# Mutations in a nanobody designed against YfcL

Target, the YfcL protein: MIIEFEEKLLDLIDAQVVNASSDELFAGGYLRGHISLSAAQCEEEGITELDVLKQRIEQSLEAARSELSPADRAIVAELWQQLAAQA

Starting nanobody, numbered sequentially along the chain: QWQLVESGGGLVQAGGSLRLSCTASGFTGDIWRIGWYRQTAGNEREWVAFIKDDGITDYADSVEGRFTISRDNAKNTVYLQMNSLKPEDTAVYYCAAFTIDLSTYEVTQYWGQGTPVTVSS

Predicted complex (target, then binder):
Amino acid sequence: MIIEFEEKLLDLIDAQVVNASSDELFAGGYLRGHISLSAAQCEEEGITELDVLKQRIEQSLEAARSELSPADRAIVAELWQQLAAQA
Amino acid sequence: QWQLVESGGGLVQAGGSLRLSCTASGFTGDIWRIGWYRQTAGNEREWVAFIKDDGITDYADSVEGRFTISRDNAKNTVYLQMNSLKPEDTAVYYCAAFTIDLSTYEVTQYWGQGTPVTVSS
């Protein structure tokens, strides 16, 4: 289910906080926002497929790519790839 | 109430210089990133420079070597010194701050009103 998958992703991000650098903490928090937004949009649209949610998260990050420096964008992208592989 | 107030924009000839200021006040949390973005008509805002929470600075490739970001902590003010200006630097420049809420780990973005910069050839 979308909600359970969202909760798993947020739990994984939060589990990394203990050892996170300042940049990683910022990237995790930024990514949390995109995950929650995309999950809320899927829920509103009645979408239940996890592959669609993953695509929406990637689209959300791409649409907002100008908000981050290239370095911060790379950290966020790497974190997302790590999380998406575990789910 | 939080505020980000920009100033220092204007019209300048190519090759000239301008210094932008952004005064931050009223934030209840820690600012994790503070810096400058710019936007031309019909385009997305683009990152220009920021200062991290540890004081490290970084710049977009298009402005590195020409622009310098600095901070006066006593005045809660961030400056962007823009040298060797080109017509391509013409944009509205926005001060922006990113905060993080350590209890929720949510990142929040805050934007100033913008200050226009025009570089004539």

All structures and binding outcomes here come from computation, and none has been measured.

1. The binder's Trp32, in CDR1, rests against target Ser22, Leu25 and Phe26. Is the nanobody a worse binder after Trp32Phe? No, it is predicted to bind better, and this variant becomes the current lead. The smaller ring touches the same three residues, so the contacts do not explain the gain.

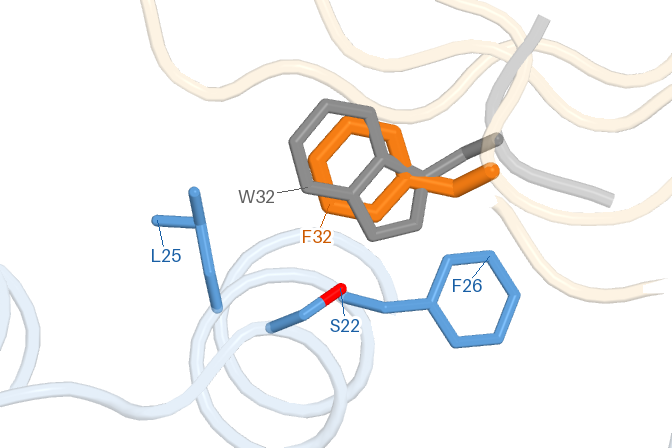
Trp32Phe, with the old side chain in gray, the new one in orange, and target Ser22, Leu25 and Phe26 in blue. In every panel, a dashed line is a polar contact in that particular model; a bond that most other predictions lack is treated as absent in the text.

2. In CDR2, Lys52 forms a salt bridge with target Asp23, while in CDR3, Phe98 touches target Phe26 and Glu67, and Ile100 touches target Leu25. Would you expect Lys52Gln + Phe98His + Ile100Leu to help engagement? No, it is predicted to hinder engagement severely. The binder cannot be placed reliably. Losing a charge pair and making a ring more polar could both hurt, but this variant cannot separate the mutations.

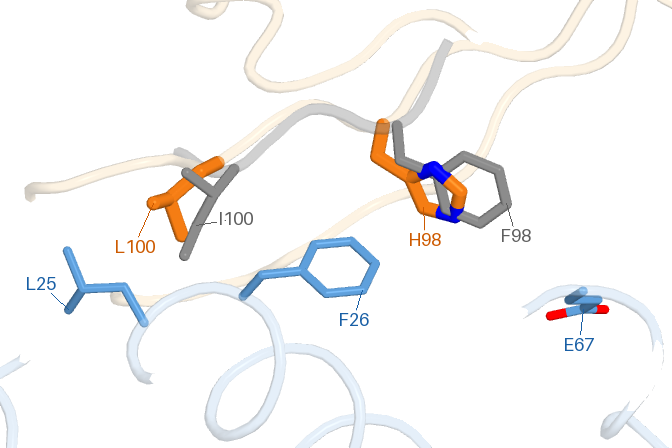
Phe98His and Ile100Leu with target Leu25, Phe26 and Glu67.

3. Can you tell whether Phe98Tyr, at the ring touching target Phe26 and Glu67, improves affinity? Computed affinity drops sharply. Tyrosine keeps the Phe26 contact but loses Glu67, although the backbone of binder Arg45 gains a hydrogen bond to target Ser66. The site may have little room for an added hydroxyl.

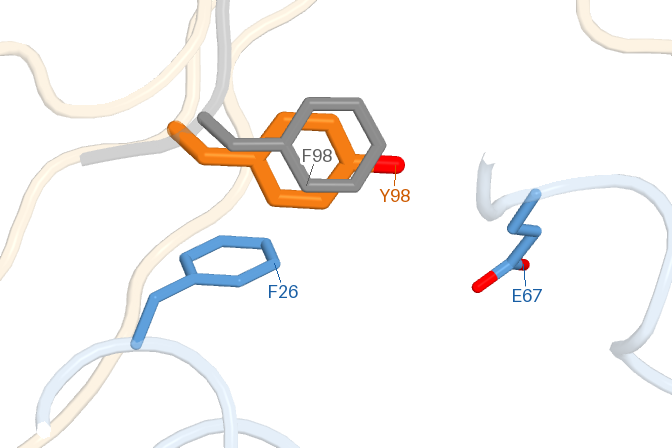
Phe98Tyr with target Phe26 and Glu67.

4. Asp58, in CDR2, only grazes target Ala71. What does Asp58Ser do to affinity? It reduces the predicted affinity. Serine makes no lasting contact, and binder Arg45 again gains its backbone bond to target Ser66. These small changes leave the decline unexplained.

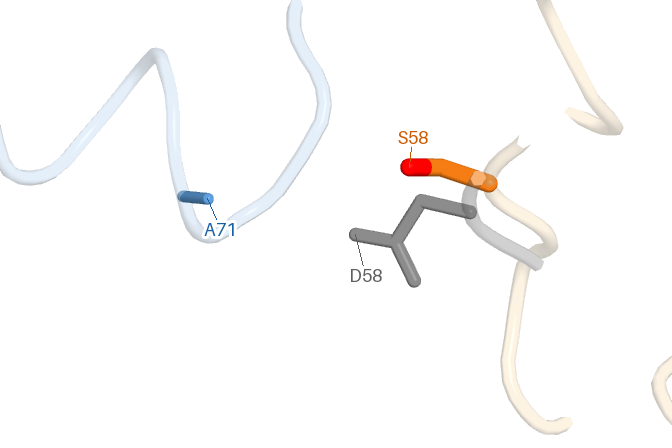
Asp58Ser with target Ala71.

5. In CDR3, Ile100 touches target Leu25, Tyr105 touches target Val17, and Gln109 hydrogen-bonds to target Glu67. Should we expect Ile100Trp + Tyr105Trp + Gln109Asp to boost binding? No, expect a steep decline. No dependable arrangement of the complex emerges. Two bulky rings might crowd the target's helices, and aspartate might repel Glu67, but neither effect is isolated.

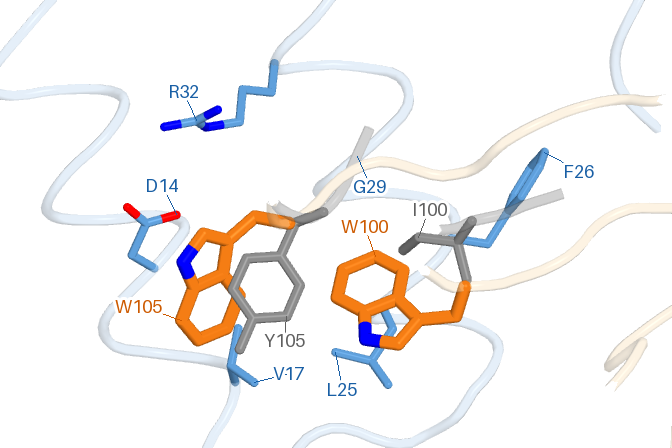
Tyr105Trp and Ile100Trp with target Asp14, Val17, Leu25, Phe26, Gly29 and Arg32.

6. Is Ile100Leu alone, at the contact with target Leu25, an upgrade over the current lead? Yes, it is a predicted upgrade, and it is carried forward with Trp32Phe. Leucine still meets Leu25, though binder Phe32 no longer does. Binder Tyr105 gains contacts with target Ile13 and Gly28 and a hydrogen bond to the Leu25 backbone. Moving the side chain's branch point may let CDR3 settle more closely, which also suggests that the other mutations caused the loss in variant 2.

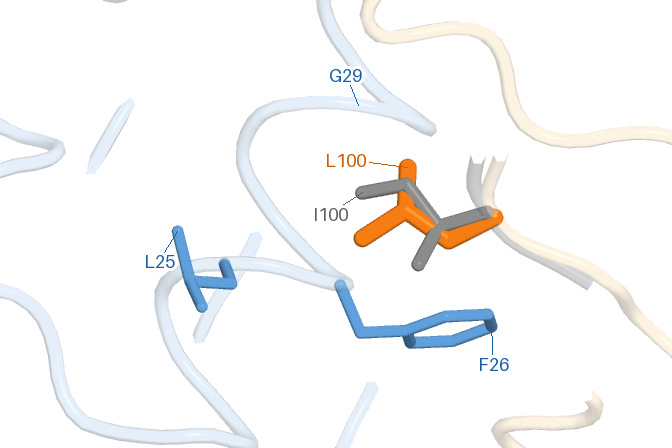
Ile100Leu with target Leu25, Phe26 and Gly29.

7. Val107, in CDR3, lies against target Phe26, Gly29 and Tyr30. Does the nanobody bind worse after Val107Gln? Yes, modelled binding is far worse. Glutamine keeps Gly29 and Tyr30 but trades packing against Phe26 for a hydrogen bond to its backbone, and binder Phe98 loses target Glu67. One hydrogen bond probably cannot repay the cost of taking an amide out of water and onto this largely nonpolar patch.

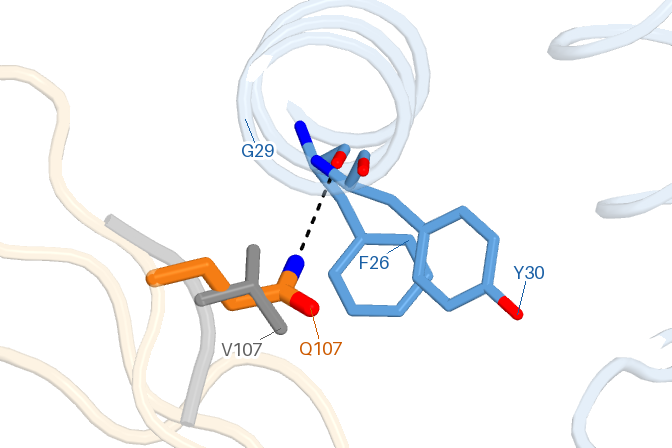
Val107Gln with target Phe26, Gly29 and Tyr30.

8. Asp53, in CDR2, hydrogen-bonds to target Ser22. Would you expect Asp53Pro to help the binder engage? No, it is predicted to hinder engagement. Proline has no persistent contact with the target. Its side chain cannot accept a hydrogen bond, a likely reason for the loss, and its ring may also constrain the loop.

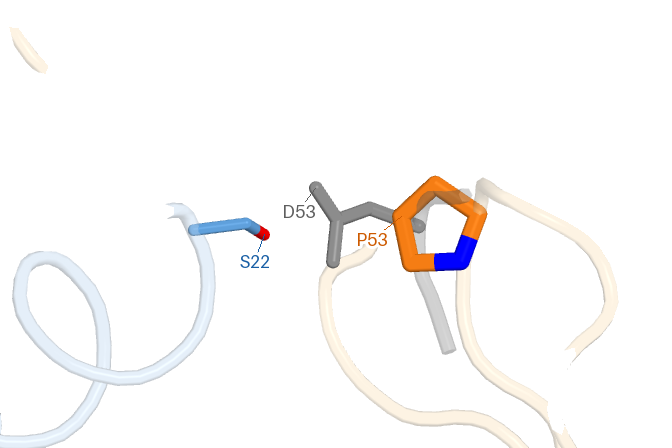
Asp53Pro with target Ser22.

9. Binder Lys52 pairs with target Asp23. Can you say whether Lys52Asp improves affinity? Predicted affinity falls a long way. Two negative charges now sit close together, and the binder also loses the contacts of Phe50, Asp53 and Phe98 with target Ser69, Ser22 and Glu67, respectively. Turning attraction into repulsion seems to unsettle the wider interface.

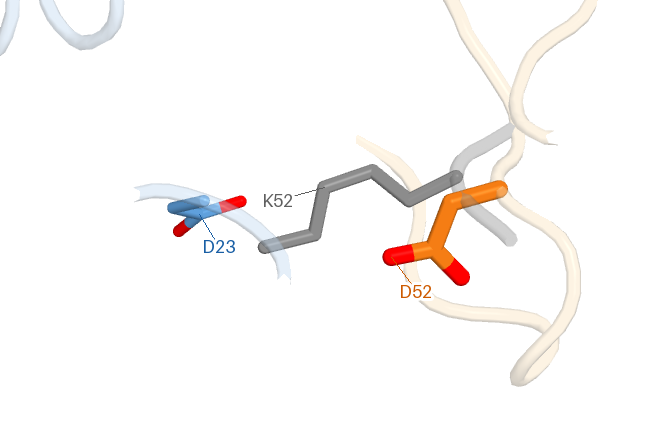
Lys52Asp with target Asp23.

10. Return to binder Phe98, against target Phe26 and Glu67. What does Phe98Met do to affinity? It lowers the computed affinity. Methionine keeps Phe26 and touches target Leu68 in place of Glu67. A flexible nonpolar chain seems to be tolerated better than tyrosine's hydroxyl, yet probably fills the space less well than a plain ring.

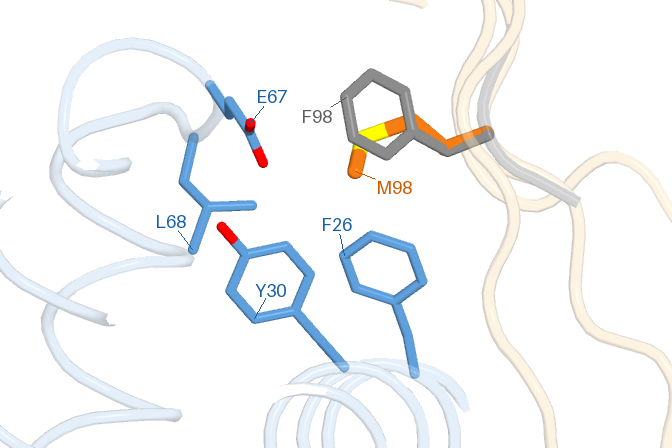
Phe98Met with target Phe26, Tyr30, Glu67 and Leu68.

11. Arg33, in CDR1, forms salt bridges with target Asp23 and Asp72 and leans on target Phe26. Should we expect Arg33His to boost binding? No, expect a large decline. Histidine manages only a hydrogen bond to Asp72, and binder Asp53 and Gln109 lose their hydrogen bonds to the target. Shorter and mostly uncharged, histidine presumably cannot span the two carboxylates.

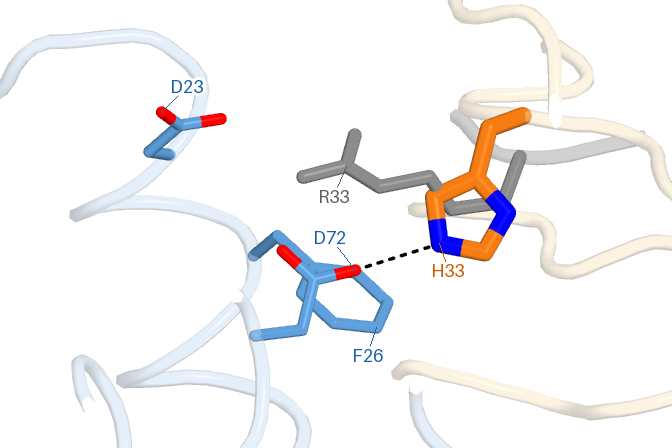
Arg33His with target Asp23, Phe26 and Asp72.

12. Binder Phe32 touches target Phe26, Phe50 in CDR2 touches target Ser69, and Val107 covers target Phe26, Gly29 and Tyr30. Is Phe32Lys + Phe50Gly + Val107Tyr an upgrade? No, it is predicted to be a major downgrade. Lysine still reaches Phe26, glycine makes no stable contact, and tyrosine keeps Gly29 and Tyr30 but loses Phe26. Lost packing is a plausible cause, though no single mutation can be blamed.

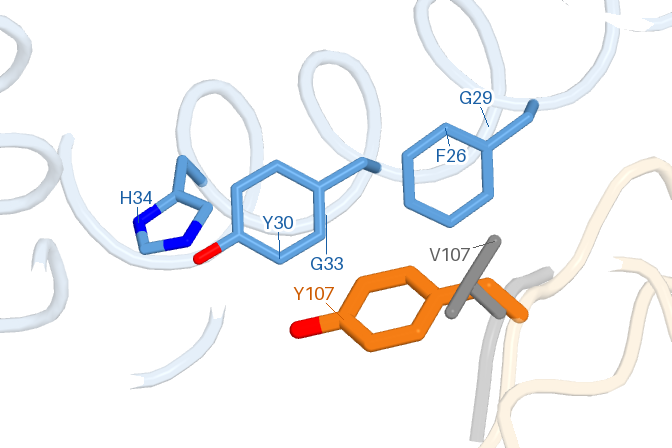
Val107Tyr with target Phe26, Gly29, Tyr30, Gly33 and His34.

13. Consider again the salt bridge from binder Lys52 to target Asp23. Is the nanobody a worse binder after Lys52Asn? Yes, it is predicted to bind much worse. Asparagine scarcely reaches Asp23, and binder Gln109 loses its hydrogen bond to target Glu67. Since a neutral replacement also fares badly, lysine's positive charge and reach appear valuable in themselves.

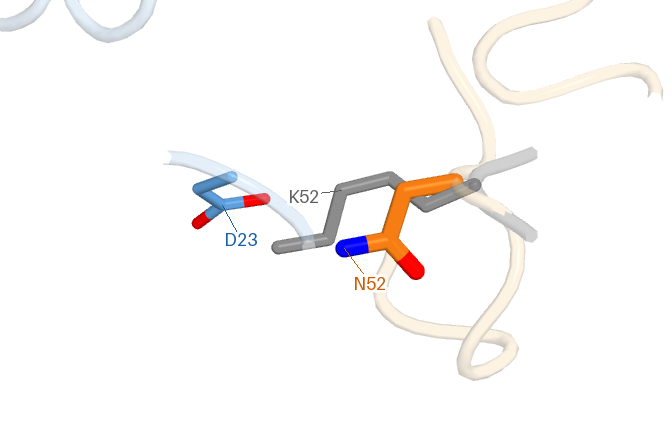
Lys52Asn with target Asp23.

14. Binder Phe32 meets target Phe26, Val107 meets target Phe26, Gly29 and Tyr30, and Gln109 both touches and hydrogen-bonds to target Glu67. Would you expect Phe32Trp + Val107Leu + Gln109Leu to help engagement? Yes, it is predicted to help, and all three join Ile100Leu in the current lead. Tryptophan keeps Phe26 and hydrogen-bonds to the side chain and backbone of target Ser22. Leu107 covers the same patch as valine, and Leu109 lies against Glu67 without the hydrogen bond. Binder Phe98 shifts from Glu67 to target Tyr30 and Leu68. Fuller nonpolar packing may contribute, but the credit belongs to the set, especially as phenylalanine outranks tryptophan in variant 1.

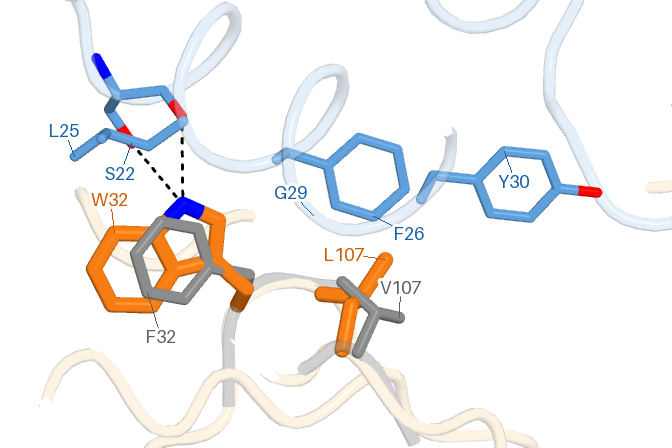
Val107Leu and Phe32Trp with target Ser22, Leu25, Phe26, Gly29 and Tyr30.

15. Leu102, in CDR3, touches target Leu25. Can you tell whether Leu102Ile improves affinity? Predicted affinity stays about the same, so leucine is kept. Isoleucine makes no consistent contact, which suggests that this position contributes little.

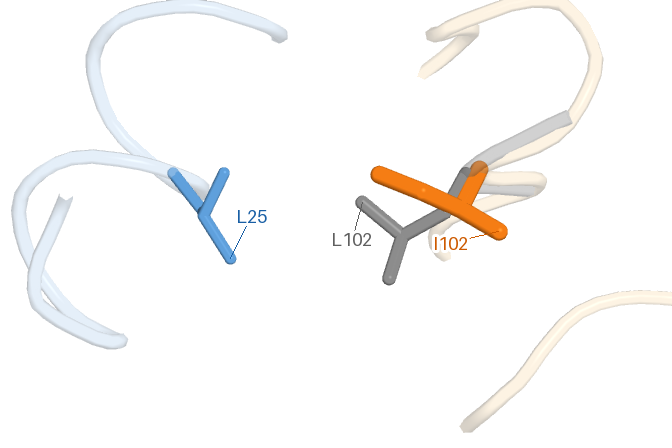
Leu102Ile with target Leu25.

16. Binder Trp32 hydrogen-bonds to target Ser22, Arg33 bridges target Asp23 and Asp72, both touch target Phe26, and Leu109 rests on target Glu67. What does Trp32Asn + Arg33Leu + Leu109Asn do to affinity? It greatly reduces the predicted affinity. The modelled complex is too uncertain for contacts to be read. Losing arginine's salt bridges is a reasonable suspect given variant 11, but the other mutations may share the blame.

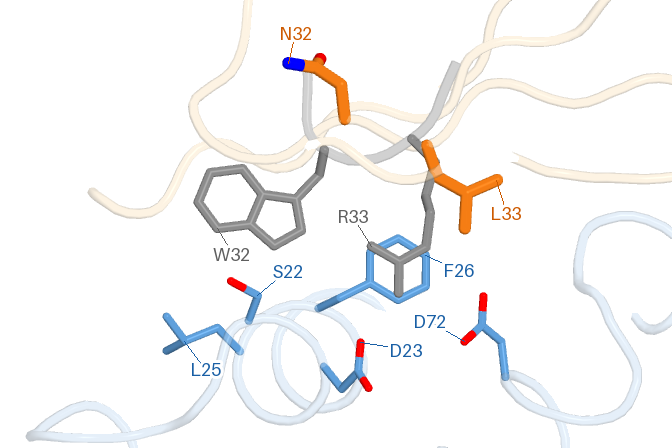
Arg33Leu and Trp32Asn with target Ser22, Asp23, Leu25, Phe26 and Asp72.

The best design overall is variant 14: QWQLVESGGGLVQAGGSLRLSCTASGFTGDIWRIGWYRQTAGNEREWVAFIKDDGITDYADSVEGRFTISRDNAKNTVYLQMNSLKPEDTAVYYCAAFTLDLSTYELTLYWGQGTPVTVSS

It differs from the start by Ile100Leu + Val107Leu + Gln109Leu, since position 32 has returned to tryptophan. It is predicted to bind far better than the start, and its interface is modelled with confidence.

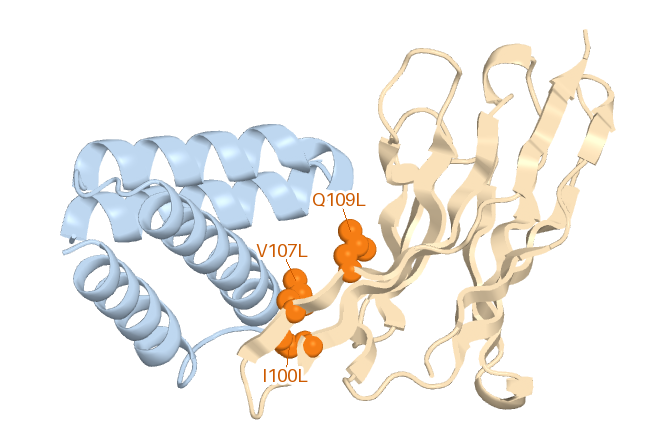
The whole final complex, with the target in pale blue, the binder in pale orange, and the side chains that differ from the start as orange spheres.

So what does YfcL want from a binder? The predictions favor long, positive side chains facing its aspartates: Arg33 for target Asp23 and Asp72, and Lys52 for Asp23. Nearby, they favor a hydrogen-bond acceptor at binder position 53 for target Ser22, and an aromatic ring at 32, where the better choice may depend on the surrounding residues.

Along the helical surface formed by target Leu25, Phe26, Gly29 and Tyr30, they favor nonpolar side chains of suitable shape: phenylalanine at 98, leucine at 100, and leucine at 107, the last supported only together with Trp32 and Leu109. In the final model, binder Tyr105 adds broad packing and hydrogen bonds to the target backbone, while Tyr37, Trp47 and Phe50 meet the target's stretch from Glu67 to Asp72, though none of these four is tested alone.

The predictions argue against shortening or neutralizing binder residues 33 and 52, placing a negative charge beside target Asp23, adding polar groups at 98 or 107, and putting proline at 53. They also favor keeping Asp58 over serine, however marginal its contact looks.